Target, a protein-serine/threonine phosphatase: MKGLFLTHCGQVRNHNEDAGGVFENKSKQPIAIIADGMGGHQAGDVASMLAVDNIKNRWEETEQVENTDEIEQWFQQTIKETNEQIFQKSQENKQLEGMGTTLVAVVIIGDSLTIAHIGDSRLYIARGSQVEQLTEDHSFVNELVKRGEITEGDAEVHPYKNYIIRALGTDAKVDTDVKTLTWQAGDRLLLCSDGLSDKLSQTELAQHITADNEMDEIGRQLVDLANQRGGEDNISLILITHDGSGSEAGEPA

Starting nanobody (numbered sequentially, not by an antibody scheme): QVQLQESGGGLVMTGGSLRLSCAVSGRTGSIKDMAWFRQAPGKEREFVSGMQWARSGPYSADSVKDRFTISRDKTKNTVYLQMNSLKPEDTAVYYCAAASALNPYGFDKPDGYDYWGQGTQVTVSS

Co-folded model of the target and the binder:
């Protein structure tokens, strides 16, 4: 498994409130994390950094984990405790009042992906020429799509498209979406904040992620394009390739 | 308790601009959403513009899109409504509202808000 984390402040913001990275436990089992902080004037970067640091530190203390149910329970407990820490800090410091963050994280154990998610930061999987979003945005427009009131296309241009309905740290309790899926050799993962996904359609993401390019080049192209299209928000992404590299898929030895 | 007090209303000519203020006091840490509503004589109270407290991006009703924008000064605990290119049909009492919970189906409805100001009159003349 190879992972690339890129983050950029954007073209407009003076401060980067996104946080993230790829980290390993004591047995070299990886976790990838992106958090998109909110709350204005540095409160968002406190929230996102607390989320990433607490989850990272808790993961780094684990030994070899094989049971995906155990990983799901670990996510639920760790994120519950992270939420409490962020919320408590916001109650103790008026400058941090209302702070919170999105969260998208994945633990990778062999062919298993265990995903935890809150908010509108996303995880995509690329296979062959296709890309699929594995997370469901916790957003107003996504609720309308799920009820059949608008199409996915309508949601992308909806005036309320940036209204989220769930965030980490803003309340004493939070619900976390946790699930386990499989992936295979040749698959690529993209984790991202909305600074990327607001600027590139799923079709455009598919074109870049599935291209026969190095991950570093793909990552730079994605960040550059989001910035060329305004760069109004912080831009963060993680690209991950399954062991054995994506170049082995469909090629003669 | 959250307390809201609007100011800045008045008489303005068609095509003019006006900036409403909403002073926010009390337990402001409980606020999740803020919005402006308006009510013309004989009409229902209608959504004008709103924002999530933690996110800065505003959203506005179609009828005032590109003309009216909510904003916030966190240091002064004040929310604003900037109104540009005013028309006679914008004449109404304008209300500031706050919610202590996120409600994805009620943020553009009066029932989604727990706290209300007294209102300020805006009159747009020909």
């Amino acid at each position: 498994m190879k992972g690339l984390f890129l983050t950029h402040c954007g073209q407009v913001r003076n401060h980067n409130e996104d946080a993230g990275g790829v980290f390993e436990n004591k047995s070299k089992q990886p976790i990838a994390i992106i958090a998109d902080g909110m709350g204005g004037h540095q409160a968002g970067d406190v929230a996102s950094m607390l989320a990433v640091d607490n989850i990272k530190n808790r993961w780094e203390e684990t030994e070899q984990v094989e049971n995906t149910d155990e990983i799901e329970q670990w996510f639920q407990q760790t994120i519950k405790e992270t939420n409490e820490q962020i919320f408590q800090k916001s109650q103790e410091n008026k400058q941090l009042e209302g702070m919170g963050t999105t969260l998208v994280a994945v633990v990778i154990i062999g062919d298993s992906l265990t995903i935890a998610h809150i908010g509108d930061s996303r995880l995509y999987i690329a296979r062959g020429s296709q890309v699929e979003q594995l997370t469901e945005d916790h957003s107003f427009v996504n609720e309308l799509v799920k009820r059949g009131e608008i199409t996915e296309g309508d949601a992308e241009v909806h005036p309320y498209k940036n209204y989220i309905i769930r965030a980490l740290g803003t309340d004493a309790k939070v619900d976390t979406d946790v699930k386990t899926l499989t992936w295979q050799a040749g698959d690529r993962l993209l984790l991202c904040s909305d600074g990327l996904s607001d600027k590139l359609s799923q079709t455009e993401l598919a074109q870049h992620i599935t291209a026969d390019n190095e991950m570093d080049e793909i990552g730079r192209q994605l960040v550059d394009l989001a910035n060329q299209r305004g760069g109004e928000d912080n831009i963060s992404l993680i690209l991950i390739t399954h062991d054995g590299s994506g170049s082995e898929a469909g090629e003669p030895a | 308790q959250v307390q809201l007090q609007e100011s800045g209303g008045g008489l303005v000519m068609t095509g003019g601009s006006l900036r409403l203020s909403c002073a926010v006091s009390g337990r402001t840490g409980s606020i999740k959403d803020m919005a402006w509503f308006r009510q013309a004589p004989g009409k229902e109270r209608e959504f004008v513009s709103g924002m999530q407290w933690a996110r800065s991006g505003p959203y506005s009703a179609d009828s005032v899109k590109d003309r009216f924008t909510i904003s916030r000064d966190k240091t002064k605990n004040t929310v604003y409504l900037q109104m540009n290119s005013l028309k006679p049909e914008d004449t109404a009492v304008y209300y500031c509202a706050a919610a202590s919970a996120l409600n994805p189906y009620g943020f553009d409805k009066p029932d989604g808000y727990d706290y209300w100001g007294q209102g300020t009159q805006v009159t747009v003349s020909s």

All structures and effects described here are computed, and none comes from experiment.

## Mutant 1

G29N/D33F/L102I/Y105N is expected to reduce affinity sharply. The model cannot place this mutant reliably, so only the old contacts are known. In CDR1, the G29 backbone hydrogen-bonds to target E97, and D33 hydrogen-bonds to and packs against target Y163. In CDR3, L102 rests on target I165, while Y105 packs against and hydrogen-bonds to target R147. Phenylalanine cannot supply the D33 hydrogen bond, but no single edit can be blamed.

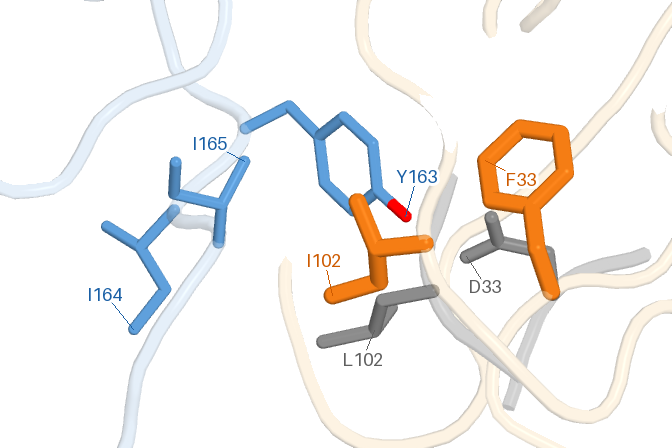
L102I and D33F near target Y163, I164 and I165, with old side chains in gray, new ones in orange and target residues in blue. In every panel, a dashed line is a polar contact in that particular model; the description keeps to bonds found in a majority of the models.

## Mutant 2

T28Y leaves predicted affinity about where it was. The CDR1 threonine hydrogen-bonds to target E97, whereas tyrosine finds no lasting partner. The backbone bond from binder G29 to E97 also goes, as do the bond from binder K32 to target T170 and the packing of framework F47 on target Y160. These contacts appear individually modest, and the starting design remains the baseline.

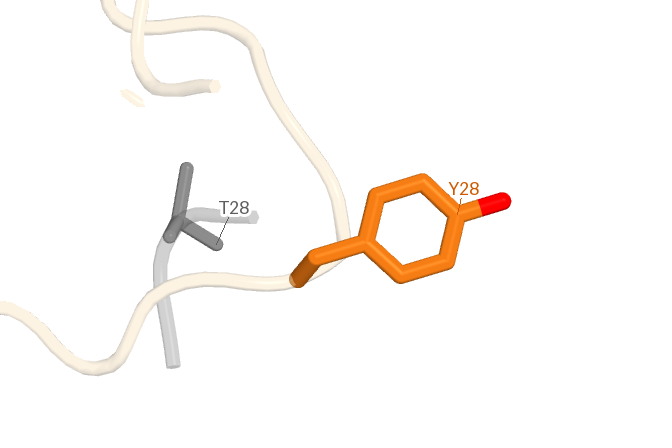
T28Y, with the old binder laid onto the new pose and no target residue close enough to draw.

## Mutant 3

With K32Y/D33L/Q52I/Y105K, the nanobody is far less likely to bind, by the model, and has no dependable pose. The edits remove the K32 salt bridge to target D171, the D33 hydrogen bond to target Y163, and the bond from CDR2's Q52 to the backbone of target I164. They also put a lysine where Y105 meets the positively charged target R147. Lost polar pairing and charge repulsion are both plausible causes.

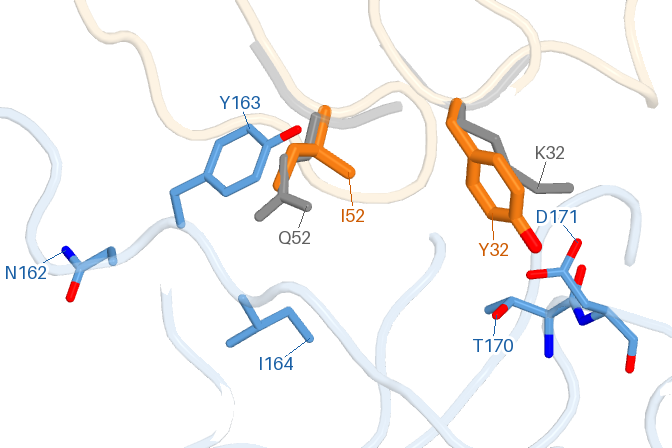
Q52I and K32Y, laid onto the earlier design's pose, near target Y163, I164, T170 and D171.

## Mutant 4

Q52M/R55M/Y105E is predicted to destabilize the complex severely, leaving no trustworthy pose. In the baseline, R55 of CDR2 forms salt bridges with target D120 and D194, hydrogen-bonds to the backbone of target N162 and packs on target M38 and I164. Methionine could mimic the packing, but not the charge or the hydrogen bonding of R55 or Q52. Any attraction between the new glutamate and target R147 is not enough to compensate.

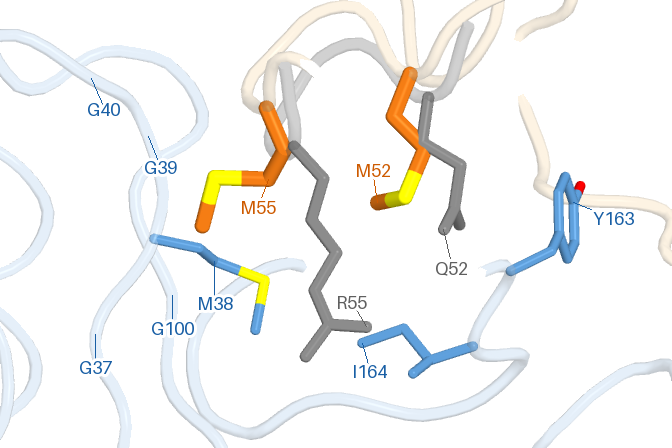
R55M and Q52M, laid onto the earlier design's pose, near target M38, G39, Y163 and I164.

## Mutant 5

Predicted affinity falls steeply with Q52L alone, and the binding mode becomes uncertain. Glutamine packs on target Y163 and I164 while hydrogen-bonding to the I164 backbone. Leucine is similar in size but has no polar tip, which suggests that this position needs the hydrogen bond as well as the bulk. Losing Q52 might by itself account for mutants 3 and 4.

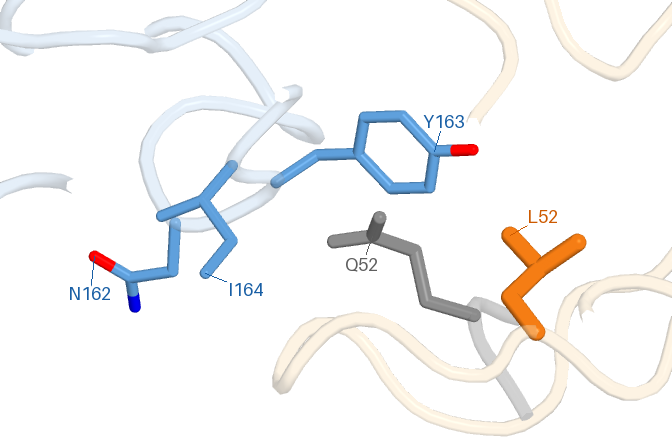
Q52L beside target N162, Y163 and I164.

## Mutant 6

Y105F/F107V/D108N, all in CDR3, is expected to hurt, and no reliable pose emerges. Y105F removes the hydroxyl available to bond with target R147. F107V shrinks a side chain that lies against target F140, Y160 and Y163, and D108N neutralizes one that only grazes Y160. Valine may be too short for that aromatic patch, though its effect is not isolated.

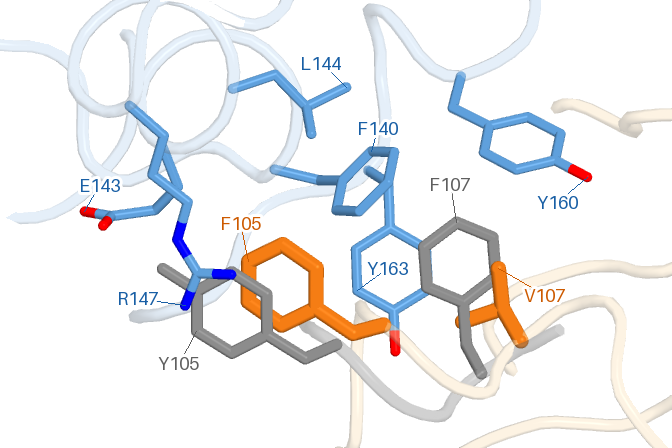
Y105F and F107V near target F140, R147, Y160 and Y163.

## Mutant 7

Y59M is expected to enhance affinity. At this CDR2 position, methionine packs on target Y160 and Y163 just as tyrosine does, so the direct contacts do not explain the gain.

Elsewhere, binder S56 gains a hydrogen bond to target R13, binder P104 reaches target Y163 and binder Y105 reaches target F140. Binder L102 leaves target I165, and binder F107 leaves F140. A better seating of CDR3 is one possible reading. This mutant becomes the baseline.

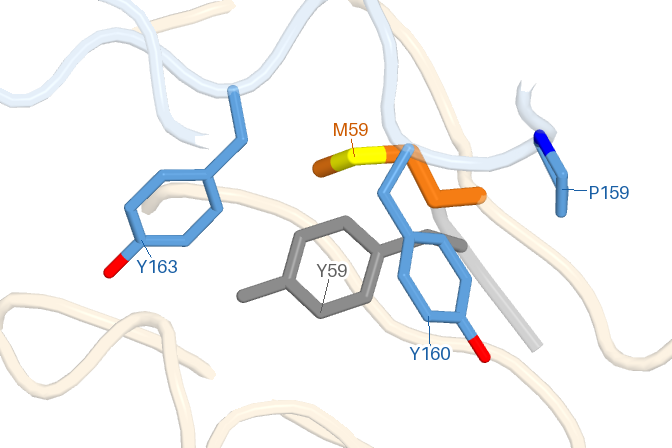
Y59M against target P159, Y160 and Y163.

## Mutant 8

M59R/P104A/F107K is expected to hurt badly, and the model settles on no clear pose. M59 and F107 both lie on target Y160 and Y163, and CDR3's P104 now packs on target F140, Y163 and I165. Placing positive charges on this largely nonpolar surface while trimming the proline probably spoils the fit.

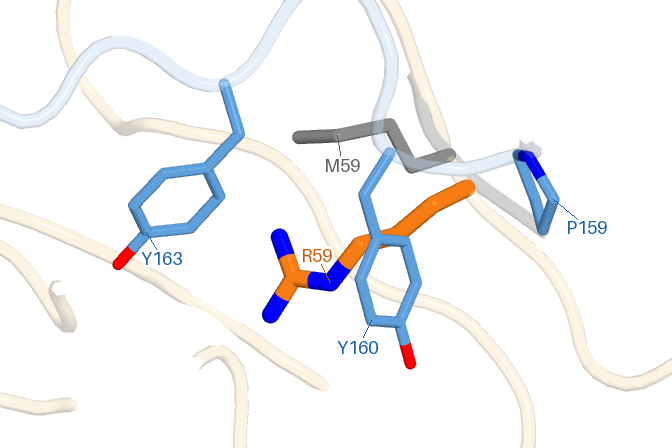
M59R near target P159, Y160 and Y163.

## Mutant 9

R27Y/A54I/Y105W is predicted to make little difference. In CDR1, Y27 packs on target E97, where arginine had no steady contact. In CDR2, I54 keeps alanine's packing on target M38 but lacks its backbone hydrogen bond to target G39. W105 still lies on target F140 and R147, trading target L144 and the R147 hydrogen bond for packing on target E143. Gains and losses may cancel, and the edits are not kept.

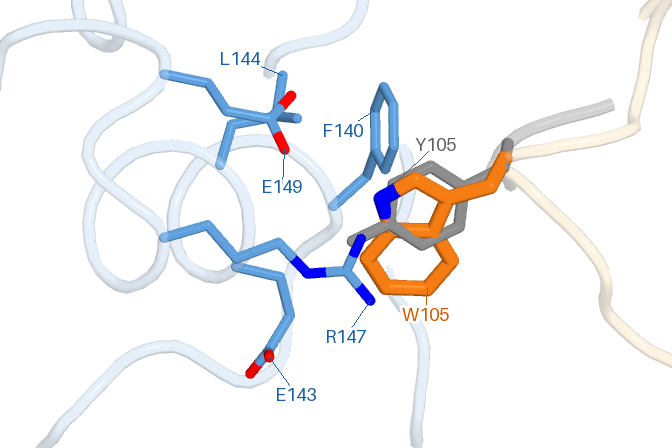
Y105W among target F140, E143, L144 and R147.

## Mutant 10

Under T28E/G29D/S56Y, predicted affinity drops a long way and the pose is unresolved. T28 and the G29 backbone both hydrogen-bond to target E97, so acidic replacements there could repel it. In CDR2, a bulky ring replaces the small serine that bonds to target R13. Either change could be responsible.

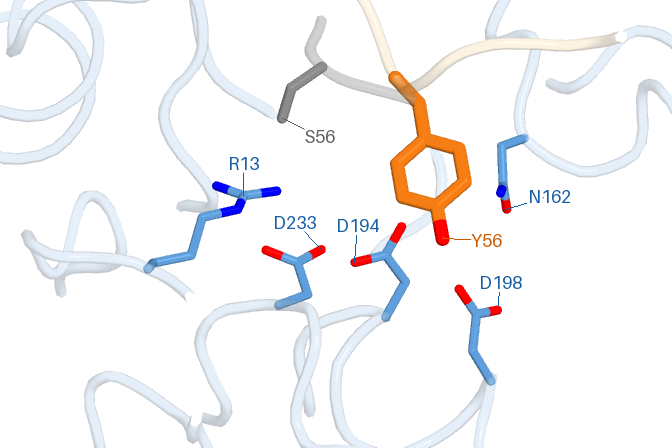
S56Y, laid onto the earlier design's pose, near target R13, N162 and D194.

## Mutant 11

K32R/D33M/L102I/Y105F makes binding much less likely, by the model, which finds no convincing placement. Arginine could in principle keep the K32 salt bridge to target D171, and isoleucine stays hydrophobic where L102 now touches target Y163. However, methionine cannot reproduce the D33 hydrogen bond to Y163, and phenylalanine cannot make the Y105 bond to target R147. Since mutant 9 tolerates losing the latter, D33M is a reasonable but unproven suspect.

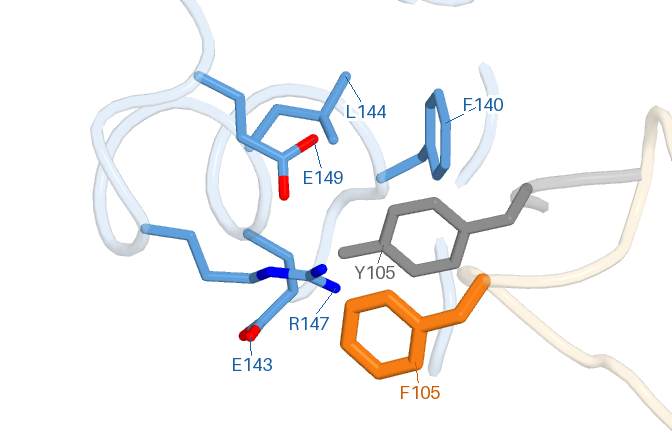
Y105F near target F140, E143, L144 and R147.

## Mutant 12

P104L is predicted to destabilize the complex greatly. Proline packs on target F140, Y163 and I165, while leucine keeps only I165. Neighboring binder Y105 also loses its packing on target F140 and L144 and its hydrogen bond to target R147. Binder L102 regains I165, to little apparent benefit. The compact, rigid proline probably both fits this spot and holds CDR3 in shape.

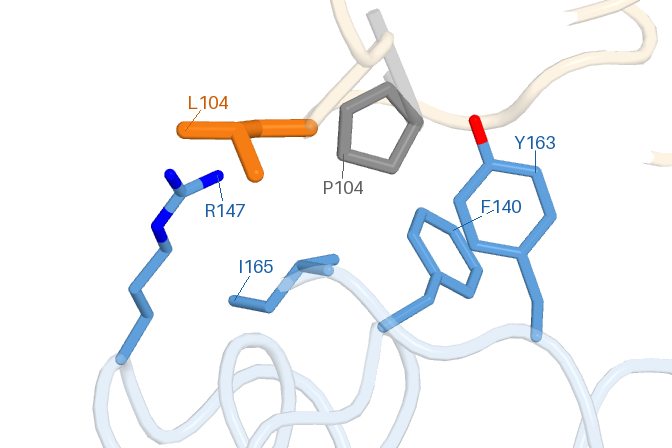
P104L near target F140, R147, Y163 and I165.

## Mutant 13

T28Y/G29P/Q52A/N103I is expected to reduce affinity drastically, with no credible pose. T28Y was roughly neutral alone, and N103 in CDR3 only brushes target Y163. Proline lacks a backbone NH and restricts the loop where G29 bonds to target E97. Alanine cannot make the Q52 bond to the target I164 backbone, a loss that echoes mutant 5.

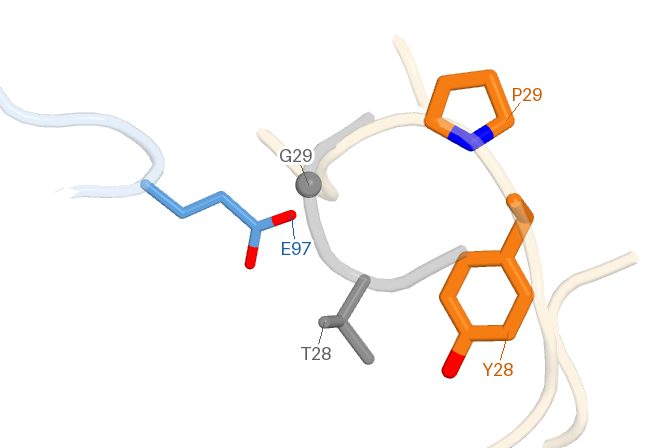
T28Y and G29P, laid onto the earlier design's pose, near target E97.

## Mutant 14

For M59Y/L102N/Y105W, predicted affinity falls heavily. The restored Y59 still packs on target Y160 and Y163, and W105 covers target F140, E143, L144 and R147 without the hydrogen bond to R147. The polar N102 hardly reaches Y163, where leucine packed. Undoing the favorable Y59M and giving up that nonpolar contact are likelier causes than the tryptophan, which mutant 9 accommodates.

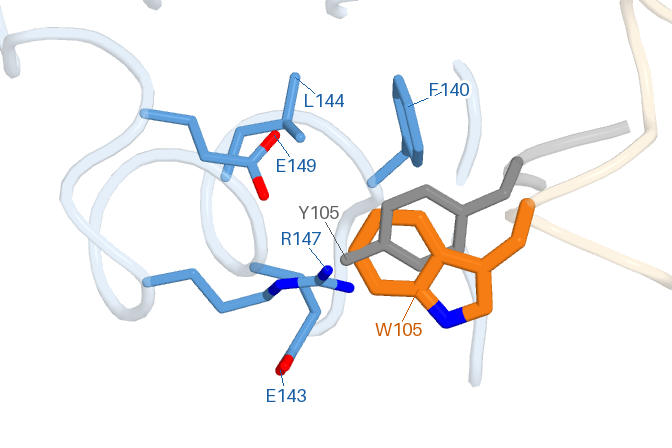
Y105W against target F140, E143, L144 and R147.

## Mutant 15

R27Y/A54I/G57S/A101K is expected to help. Y27 again adds packing on target E97. This time I54 both packs on target M38 and keeps the backbone hydrogen bond to target G39. In CDR2, S57 lightly touches target N162, where glycine had no steady contact, and CDR3 position 101 has no lasting partner before or after.

Binder L102 regains target I165, while binder G29, F47 and S56 lose their contacts with target E97, Y160 and R13, respectively. Added packing with the G39 bond intact may explain the gain, but no edit is isolated. All four enter the baseline.

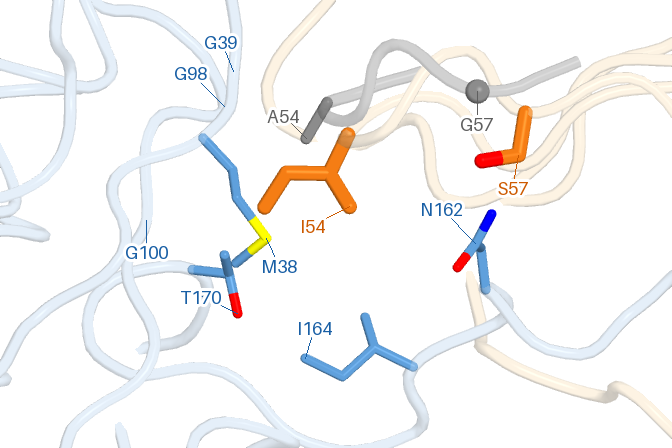
A54I and G57S near target M38, G39, N162 and I164.

## Mutant 16

M59W/Y105W/F107L is predicted to stabilize the complex. W59 packs on target Y160 and Y163, as methionine does, so this position evidently has room for a large ring. W105 lies on target F140, E143 and R147, giving up target L144 and the R147 hydrogen bond. L107 reaches both Y160 and Y163, whereas F107 in the baseline touches only Y163. The three may together fit the aromatic surface better, and all are kept.

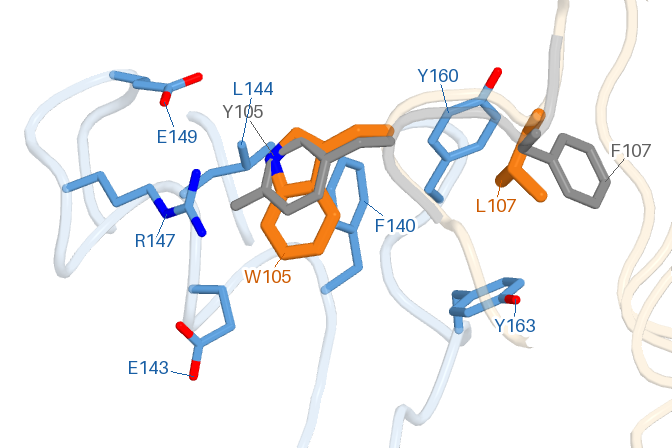
Y105W and F107L near target F140, E143, R147, Y160 and Y163.

## Final design

Mutant 16 is the best design overall, differing from the start by R27Y/A54I/G57S/Y59W/A101K/Y105W/F107L. Its interface is modelled with confidence, and it is predicted to bind far better than the starting nanobody.

Final sequence: QVQLQESGGGLVMTGGSLRLSCAVSGYTGSIKDMAWFRQAPGKEREFVSGMQWIRSSPWSADSVKDRFTISRDKTKNTVYLQMNSLKPEDTAVYYCAAASKLNPWGLDKPDGYDYWGQGTQVTVSS

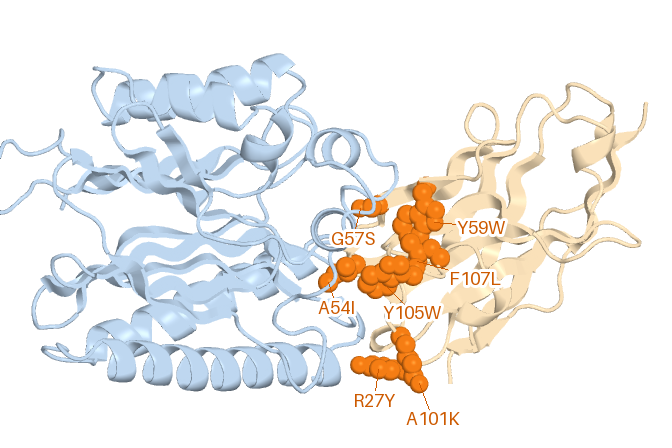
The whole final complex, with the target in pale blue, the binder in pale orange and side chains that differ from the start as orange spheres.

## What the target wants

The predictions favor keeping a set of polar anchors. Binder Q52, hydrogen-bonded to the target I164 backbone, has the clearest support. Binder R55 pairs with target D120 and D194, binder D33 with target Y163, and binder K32 with target D171. These three look worth preserving too, although they were only changed alongside other edits.

Around them, the predictions favor nonpolar packing on target F140, Y160, Y163 and I165. On the binder, that means proline at 104, leucine at 102, methionine or tryptophan at 59, and phenylalanine or leucine at 107. Position 105 suits tyrosine or tryptophan lying along target R147, where the hydrogen bond appears dispensable. Binder Y27 against target E97 and binder I54 against target M38 belong to the favored combination, with the backbone bond to target G39 intact.

The predictions most directly disfavor leucine at binder positions 52 and 104. With less certainty, because the edits came in groups, they argue against nonpolar replacements for the anchors, charges at 59, 105 or 107, a polar residue at 102, and replacing G29, especially with an acid facing target E97.